Scientist: The target is pyrophosphatase PpaX from Bacillota: MQLKGFIFDLDGTLLNTLPVCYTGFRKVLLKFLGREYSDQEIAALFGPSEEGVFKKVLPDRWEEGLQSYLEEYDQAHAEFAEPFPGIEDALELLLQRGIKLAIVSGKGPGSMSISLRHSGLSRYFELVITGSEQGADKPKHIKEILHAWDFSPLEVAYIGDTAYDIIAAKNVGTFSVGAVWANTAQIQRVIDLKPSICFTNVDSFRQWIEQLR

The starting nanobody, numbered sequentially along its chain, is: QVQLQESGGGLVQAGGSLRLSCAASGRTDSIQMSGWYRQAPGKEREFVATIIFGLMTYYADSVKGRFTISRDNAKNTVYLQMNSLKPEDTAVYYCAASLIARLGYRRRADAYQYWGQGTQVTVSS

Folding the sequences together gives this model.
Amino acid sequence: MQLKGFIFDLDGTLLNTLPVCYTGFRKVLLKFLGREYSDQEIAALFGPSEEGVFKKVLPDRWEEGLQSYLEEYDQAHAEFAEPFPGIEDALELLLQRGIKLAIVSGKGPGSMSISLRHSGLSRYFELVITGSEQGADKPKHIKEILHAWDFSPLEVAYIGDTAYDIIAAKNVGTFSVGAVWANTAQIQRVIDLKPSICFTNVDSFRQWIEQLR
Amino acid sequence: QVQLQESGGGLVQAGGSLRLSCAASGRTDSIQMSGWYRQAPGKEREFVATIIFGLMTYYADSVKGRFTISRDNAKNTVYLQMNSLKPEDTAVYYCAASLIARLGYRRRADAYQYWGQGTQVTVSS
């Protein structure tokens, strides 16, 4: 089957922003709860968007927590504005081949808009779906992109850096790509899920795209 | 499954202000993009404003600086604040929404999946 569309996760796949997310949550939770959270404790909160996280951990002050987080995210993002080296070249190559590009992310709308502004990635991606306070719901969102493109799952690749990304891609039946080039990637967890293909660096991913029909 | 209901239209003198509201129900947490369109008698429906992710705003040139789109996430309501109104702003105003942010086609009506019934705005000279 020939691939006609690529759907990308954002954090840890296109942008090195997982450290920005962790720092932002850590600072806000320390400010509002007086506790220093570990990366493991923060990662355990993931699933819903940032709005959903703050509604859970700061139910009476979630709007203040979210606003503080978005301010921290915006400030810190400036030092991580550029996509991973080689990503823009890969995206341009995909567009040159007539391949459609979309983002499906669990991140919330506020942080998504910040990331798109800093990175300039909106020039490559026409379709974007964020997470919500209810959850990331990636299988549903991937299906919405498939419907909008009128492509079968067999014609589309989903590219992500986490176990959940691979599980979501397999659930929908898309070609699953492990993008484990960030320092934050848990390579073994992704490999154990047996994605259709897996890359530890962006250059290998770009070379694979060059070989596509 | 998104339903949109506009309110806040009416008759206003030139130079006046109105605020339109668009209340959403159904899968409101899945809305990625909302917009306002208007249609004057005998004219095609035209783009007025869009808001993406509740934060990124875009305006038609004819309303830029006078109109402001915003979203209240808690109420699942999108607003259009219309200031310095002119007789040429007279139209039926339609609210629109999409479950997908369409960054390349955000001004086009076919980017939106759901539409309200419209609310009349009449600006007298």
């Amino acid at each position: 089957m020939q691939l006609k569309g690529f759907i990308f996760d954002l954090d840890g796949t296109l942008l090195n922003t997982l450290p920005v997310c962790y720092t932002g949550f850590r600072k806000v939770l320390l400010k509002f709860l007086g506790r220093e959270y570990s990366d493991q404790e923060i990662a355990a909160l993931f699933g819903p968007s940032e709005e959903g996280v703050f509604k859970k951990v700061l139910p009476d002050r979630w709007e203040e927590g979210l606003q503080s987080y978005l301010e921290e995210y915006d400030q810190a993002h400036a030092e991580f504005a550029e996509p991973f080296p080689g990503i823009e070249d890969a995206l341009e190559l995909l567009l040159q081949r007539g391949i459609k590009l979309a983002i499906v992310s669990g991140k919330g709308p506020g942080s998504m808009s910040i990331s798109l502004r800093h990175s300039g990635l909106s020039r490559y991606f026409e379709l974007v779906i964020t997470g919500s306070e209810q959850g990331a719901d990636k299988p549903k969102h991937i299906k919405e992109i498939l419907h909008a493109w009128d492509f079968s799952p067999l014609e589309v690749a989903y590219i992500g850096d986490t176990a959940y990304d691979i599980i979501a891609a397999k659930n929908v039946g898309t070609f699953s790509v492990g993008a484990v080039w960030a320092n934050t990637a848990q390579i073994q967890r992704v490999i154990d899920l047996k994605p259709s293909i897996c890359f530890t660096n962006v250059d290998s991913f770009r070379q694979w795209i060059e070989q596509l029909r | 499954q998104v339903q949109l209901q506009e309110s806040g239209g009416g008759l206003v003198q030139a130079g006046g202000s109105l605020r339109l509201s668009c209340a959403a129900s159904g899968r409101t947490d899945s809305i990625q993009m909302s917009g306002w369109y208007r249609q004057a008698p005998g004219k095609e429906r035209e783009f007025v404003a869009t808001i993406i992710f509740g934060l990124m705003t875009y305006y038609a040139d004819s309303v830029k600086g006078r109109f402001t789109i915003s979203r209240d996430n808690a109420k699942n309501t999108v607003y259009l604040q219309m200031n310095s109104l002119k007789p040429e702003d007279t139209a039926v105003y339609y609210c629109a929404a999409s479950l997908i942010a369409r960054l390349g086609y955000r001004r086009r009506a076919d980017a939106y999946q759901y539409w309200g019934q419209g609310t009349q705005v009449t600006v007298s000279s």

Colleague: All structures and effects of substitutions here are computed predictions, not measurements.

Scientist: Binder Phe53, in CDR2, rests against target Pro109, Met112, Ser113, Leu116, Val128 and Thr130. Does p.Phe53Leu weaken binding?

Colleague: No, predicted binding looks unaffected. Leucine reaches only Pro109, Met112 and Ser113, which apparently suffices. The starting design remains the incumbent, our best so far.

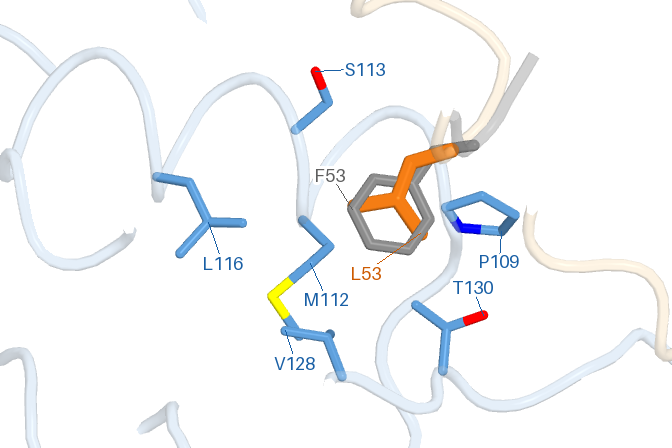
Binder p.Phe53Leu, old side chain gray and new orange, with target Pro109, Met112, Ser113, Leu116, Val128 and Thr130 in blue. These views use one predicted model apiece and draw its polar contacts as dashes; some don't hold up in repeat predictions, and the text doesn't count them.

Scientist: At that same patch, is p.Phe53Trp a gain, a loss or neutral?

Colleague: A predicted gain, making this mutant the incumbent. Tryptophan keeps phenylalanine's partners, and its larger ring may cover this mostly hydrophobic surface more fully. Binder Ile100 also picks up target Ile145.

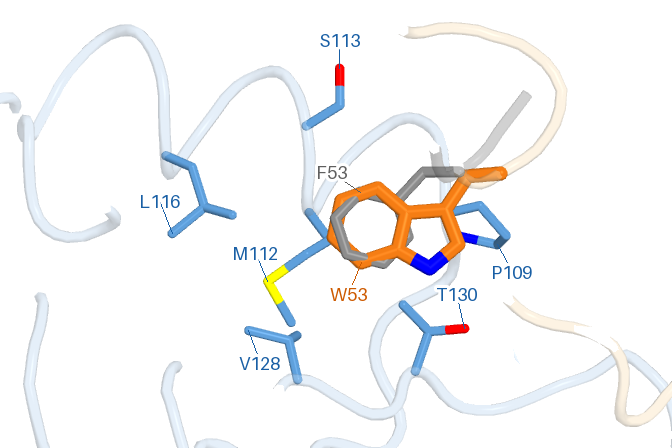
Binder p.Phe53Trp beside target Pro109, Met112, Leu116 and Val128.

Scientist: Binder Asp110, in CDR3, has no stable target contact. Would p.Asp110Ser make a poorer binder?

Colleague: No, one predicted to be about as good. Serine finds no partner either, and the incumbent stays.

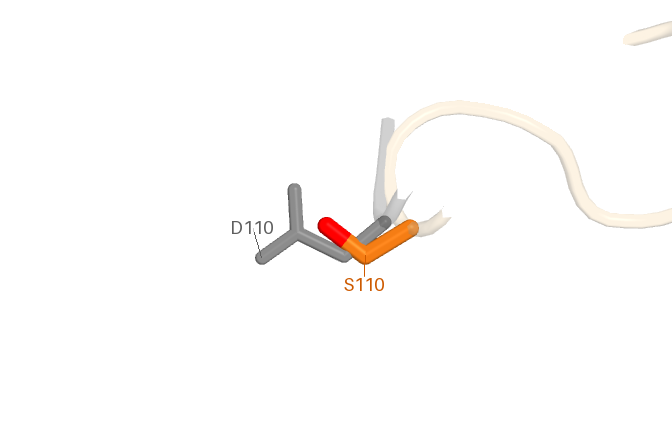
Binder p.Asp110Ser, with no target residue close enough to draw.

Scientist: Binder Leu103, in CDR3, touches target Ser122 and Val128 and hydrogen-bonds to Glu126, backbone to backbone. Does p.Leu103Tyr weaken binding?

Colleague: Yes, the predicted drop is large. Tyrosine retains those contacts and adds target Leu116, so contacts alone don't explain it. Perhaps its rigid, polar-tipped ring fits less comfortably than leucine.

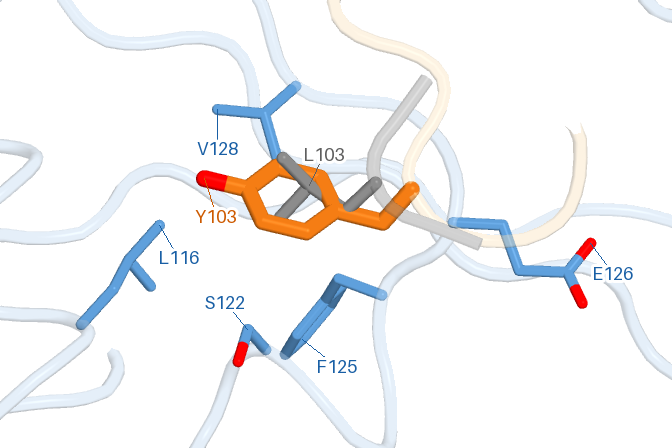
Binder p.Leu103Tyr near target Leu116, Ser122, Glu126 and Val128.

Scientist: Binder Ile100, in CDR3, lies against target Leu127, Ile129, Glu144 and Ile145. How would you label p.Ile100Leu: gain, loss or neutral?

Colleague: A large predicted loss. Leucine keeps only Leu127 and Ile129, while binder Gln32 loses its contact with target Ile129. The two side chains are isomers, so branching probably matters here.

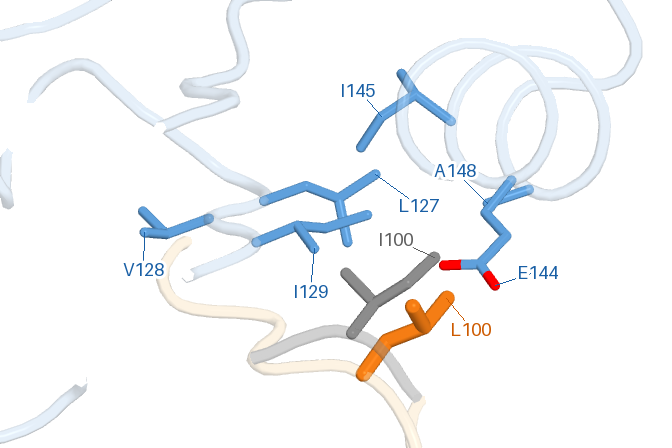
Binder p.Ile100Leu among target Leu127, Ile129, Glu144 and Ile145.

Scientist: Suppose that same site carries p.Ile100Trp. Is the binder poorer?

Colleague: Yes, far poorer in the prediction, with no reliable binding arrangement. Tryptophan may be too bulky for a site that suits isoleucine's shape.

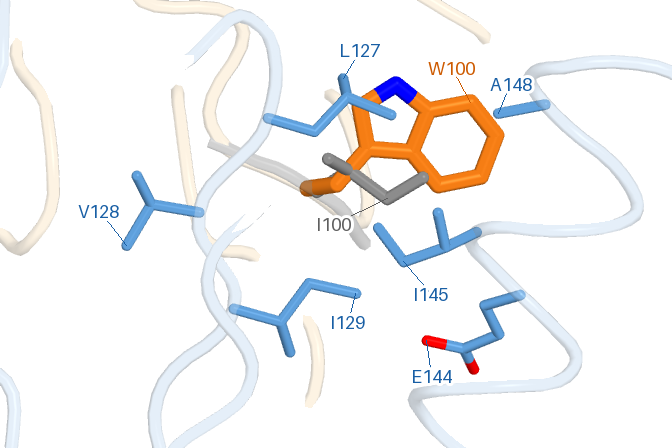
Binder p.Ile100Trp with target Leu127, Ile129, Glu144 and Ile145.

Scientist: Binder Gln32, in CDR1, touches target Ile129 and hydrogen-bonds to Thr130's backbone and side chain. Does p.Gln32Ala weaken binding?

Colleague: Yes, predicted binding falls sharply, and the binder cannot be placed with confidence. Alanine lacks both glutamine's reach and its amide, which plausibly removes an anchor.

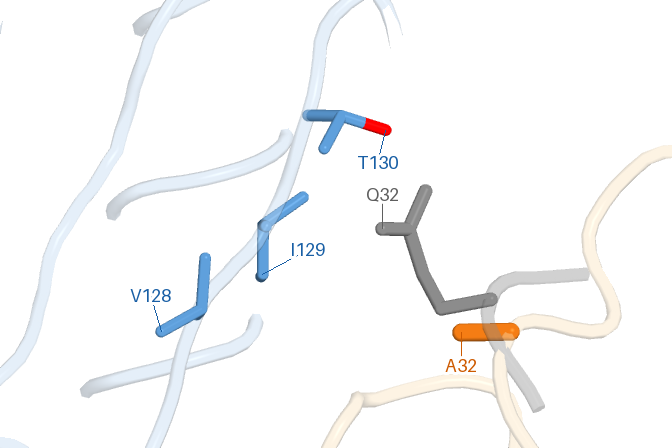
Binder p.Gln32Ala beside target Val128, Ile129 and Thr130.

Scientist: Binder Arg102, in CDR3, leans on target Leu127. Is p.Arg102Phe a gain, a loss or neutral?

Colleague: A predicted loss, although phenylalanine still touches Leu127. Binder Arg27 loses its salt bridge to target Glu144, but that also happens in both earlier neutral mutants. Possibly arginine's charge is useful near target Glu126.

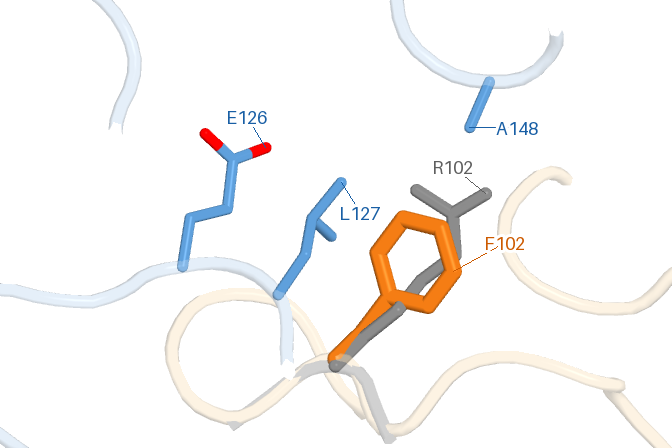
Binder p.Arg102Phe near target Glu126, Leu127 and Ala148.

Scientist: Return to binder Leu103, against target Ser122 and Val128. Would p.Leu103Lys make a poorer binder?

Colleague: Yes, a much poorer one is predicted, with no dependable placement. Burying a charge beside valine is probably costly. Taken with the tyrosine mutant, this suggests a preference for a compact, nonpolar side chain.

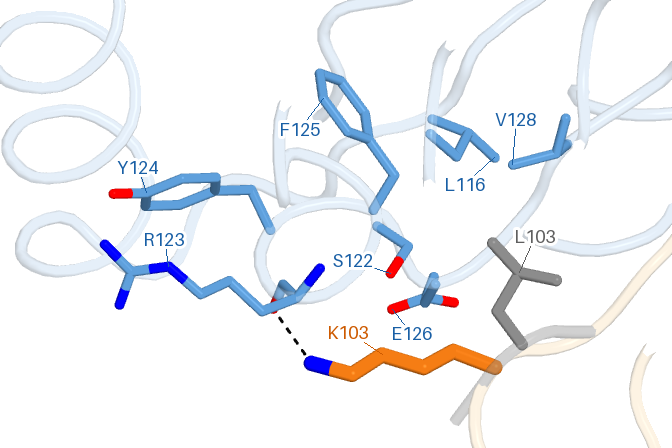
Binder p.Leu103Lys with target Leu116, Ser122, Glu126 and Val128.

Scientist: Binder Gly104, in CDR3, only grazes target Glu126. Does p.Gly104Arg weaken binding?

Colleague: No, it greatly strengthens predicted binding. Arginine hydrogen-bonds to the backbones of target Ser122 and Arg123, while its own backbone bonds to Glu126. Its long side chain probably brings hydrogen-bond donors to carbonyls that glycine cannot reach. The incumbent now carries Trp53 and Arg104.

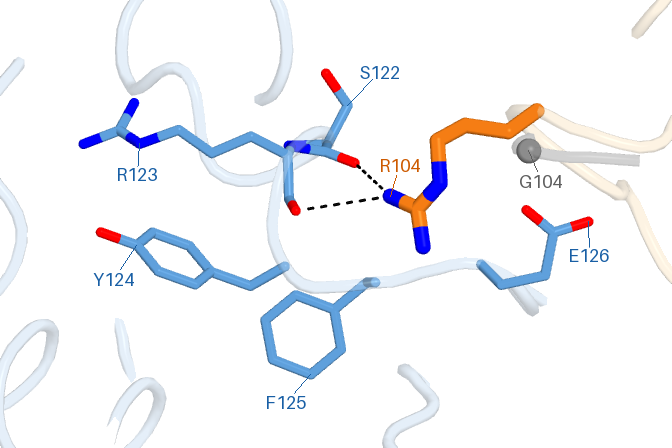
Binder p.Gly104Arg beside target Ser122, Arg123 and Glu126.

Scientist: Binder Gln32 still engages target Ile129 and Thr130. How would you label p.Gln32Asn?

Colleague: A large predicted loss. Asparagine keeps the Thr130 hydrogen bonds but misses Ile129, and binder Arg104 loses its bond to target Ser122. Holding Thr130 with a shorter side chain may pull the interface out of position.

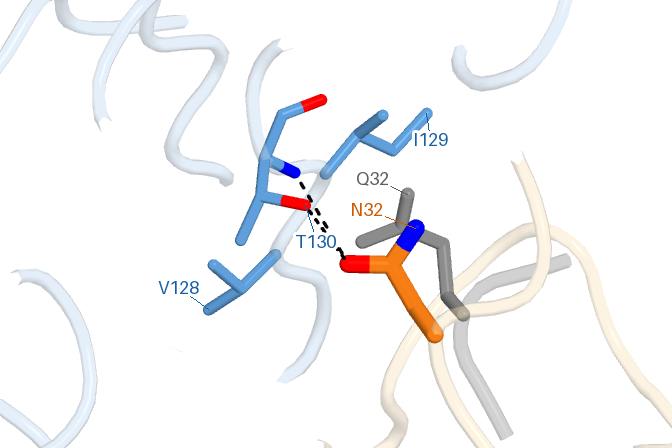
Binder p.Gln32Asn near target Val128, Ile129 and Thr130.

Scientist: Suppose this incumbent carries p.Asp110Ser, where the binder's aspartate still lacks a stable partner. Is it poorer?

Colleague: No, modelled binding is about as good as before. Serine again makes no lasting contact, so the position seems peripheral. Aspartate stays.

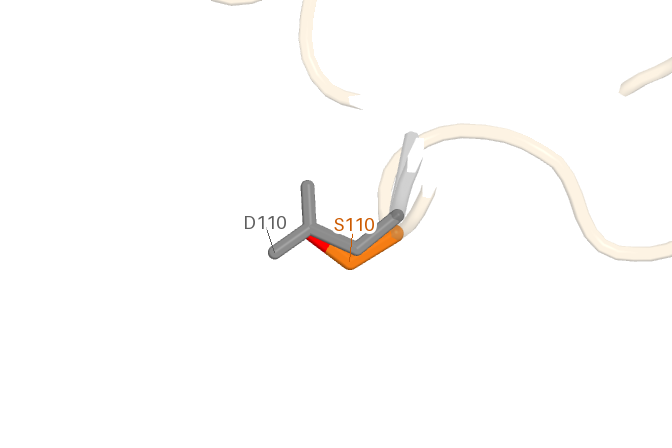
Binder p.Asp110Ser, with no target residue within drawing range.

Scientist: Binder Ser30, in CDR1, hydrogen-bonds to target Lys140. Does p.Ser30Thr weaken binding?

Colleague: No, computed binding is essentially unchanged. Threonine merely brushes Lys140, suggesting that the bond contributes little. The incumbent keeps serine.

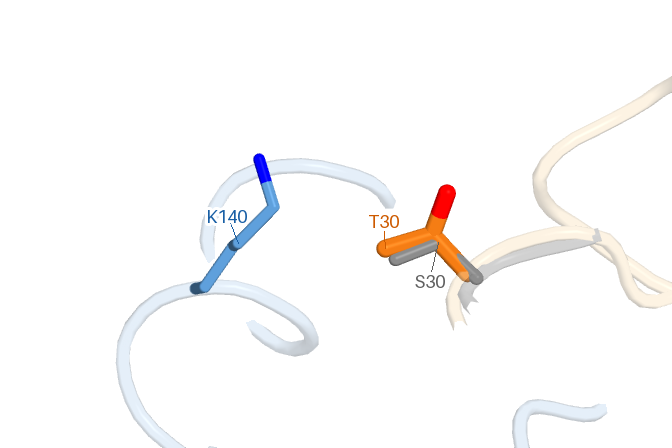
Binder p.Ser30Thr beside target Lys140.

Scientist: Its CDR1 neighbour Asp29 hydrogen-bonds to target Ser132. Is p.Asp29Ser a gain, a loss or neutral?

Colleague: Neutral in the prediction, so it isn't adopted. Serine only skims target Ser132 and Gln134. Water may readily replace the missing hydrogen bond.

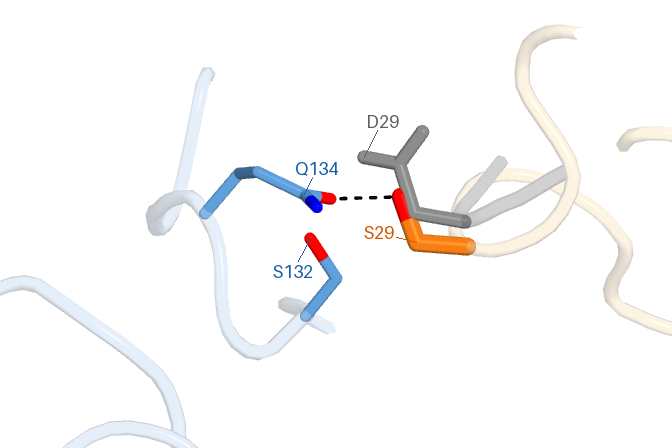
Binder p.Asp29Ser near target Ser132 and Gln134.

Scientist: Binder Leu99, in CDR3, sits against target Glu144. Would p.Leu99Tyr make a poorer binder?

Colleague: Yes, a poorer one is expected. Tyrosine still touches Glu144, and binder Arg102 gains a salt bridge to target Glu126. However, binder Ile100 loses target Glu144, and binder Arg104 loses its bonds to target Ser122 and Arg123. The larger ring may shift CDR3.

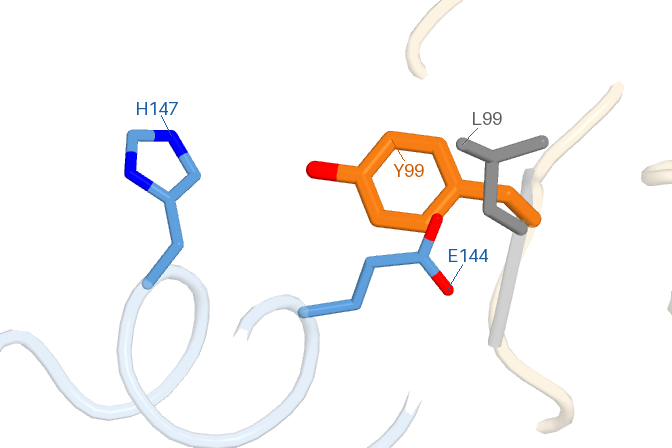
Binder p.Leu99Tyr with target Glu144 and His147.

Scientist: Back at binder Gln32, with its target partners Ile129 and Thr130, does p.Gln32Ser weaken binding?

Colleague: Yes, predicted binding weakens. Serine holds no stable target contact, again suggesting that glutamine's reach matters. The loss is smaller than with asparagine, perhaps because of compensation elsewhere: binder Met56 and Leu103 now touch target Leu116, and binder Arg104 touches target Tyr124.

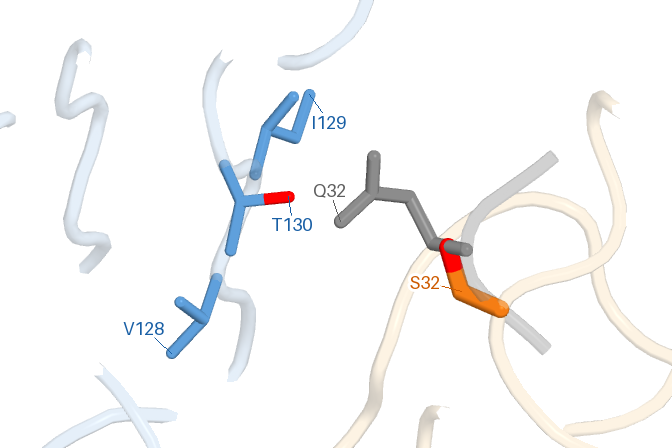
Binder p.Gln32Ser beside target Val128, Ile129 and Thr130.

Scientist: Binder Trp53 covers target Pro109, Met112, Ser113, Leu116, Val128 and Thr130. How would you label p.Trp53Tyr?

Colleague: A large predicted loss, leaving the binder's placement uncertain. Smaller size alone is an unlikely cause, since phenylalanine and leucine are both accommodated in the starting background. Tyrosine's hydroxyl may be unwelcome on this largely nonpolar patch.

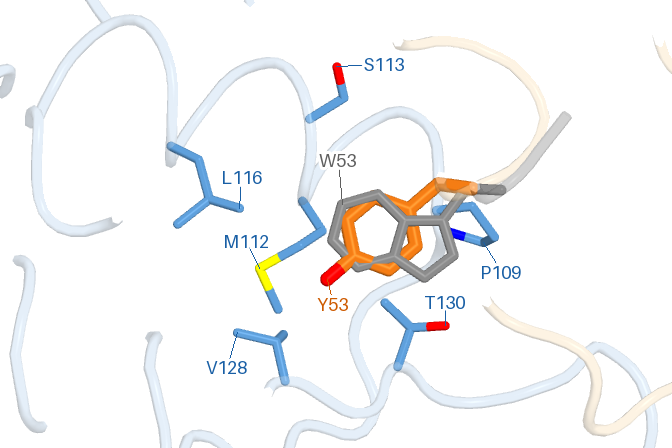
Binder p.Trp53Tyr near target Pro109, Met112, Leu116 and Val128.

Scientist: Which design comes out best overall?

Colleague: The p.Phe53Trp/p.Gly104Arg mutant, which has a confidently modelled interface and is predicted to bind far better than the start: QVQLQESGGGLVQAGGSLRLSCAASGRTDSIQMSGWYRQAPGKEREFVATIIWGLMTYYADSVKGRFTISRDNAKNTVYLQMNSLKPEDTAVYYCAASLIARLRYRRRADAYQYWGQGTQVTVSS

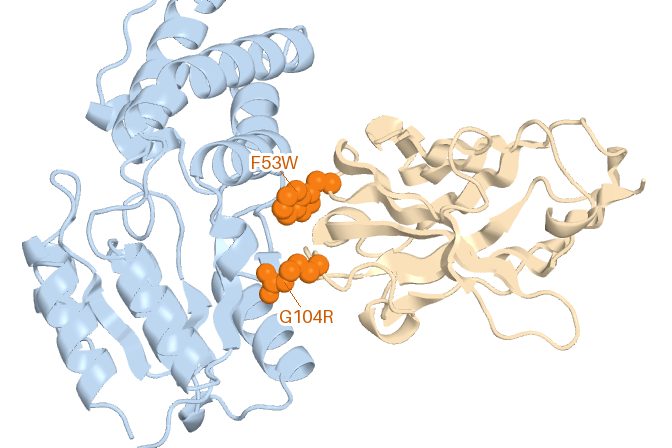
The whole final complex, target pale blue and binder pale orange, with the binder's substituted Trp53 and Arg104 side chains as orange spheres.

Scientist: So what does this target want from a binder?

Colleague: The predictions favor closely fitted nonpolar side chains around the target strand from Leu127 to Ile129, supported by hydrogen bonds to the target's backbone. On the binder, that means tryptophan at 53 to span the patch between helix and strand, isoleucine at 100 for its branched shape, and leucine at 103. The backbones of binder Ala101 and Leu103 pair with those of target Val128 and Glu126.

They also favor polar side chains with enough reach: binder Gln32 to meet target Ile129 and Thr130 together, and binder Arg104 to meet the backbone of target Ser122 and Arg123. Binder positions 29, 30 and 110 look tolerant of the small polar substitutions tried.

What the predictions disfavor in the binder is shortening Gln32, reshaping or enlarging Ile100, placing lysine at 103, replacing Arg102 with phenylalanine, or putting tyrosine at 53, 99 or 103.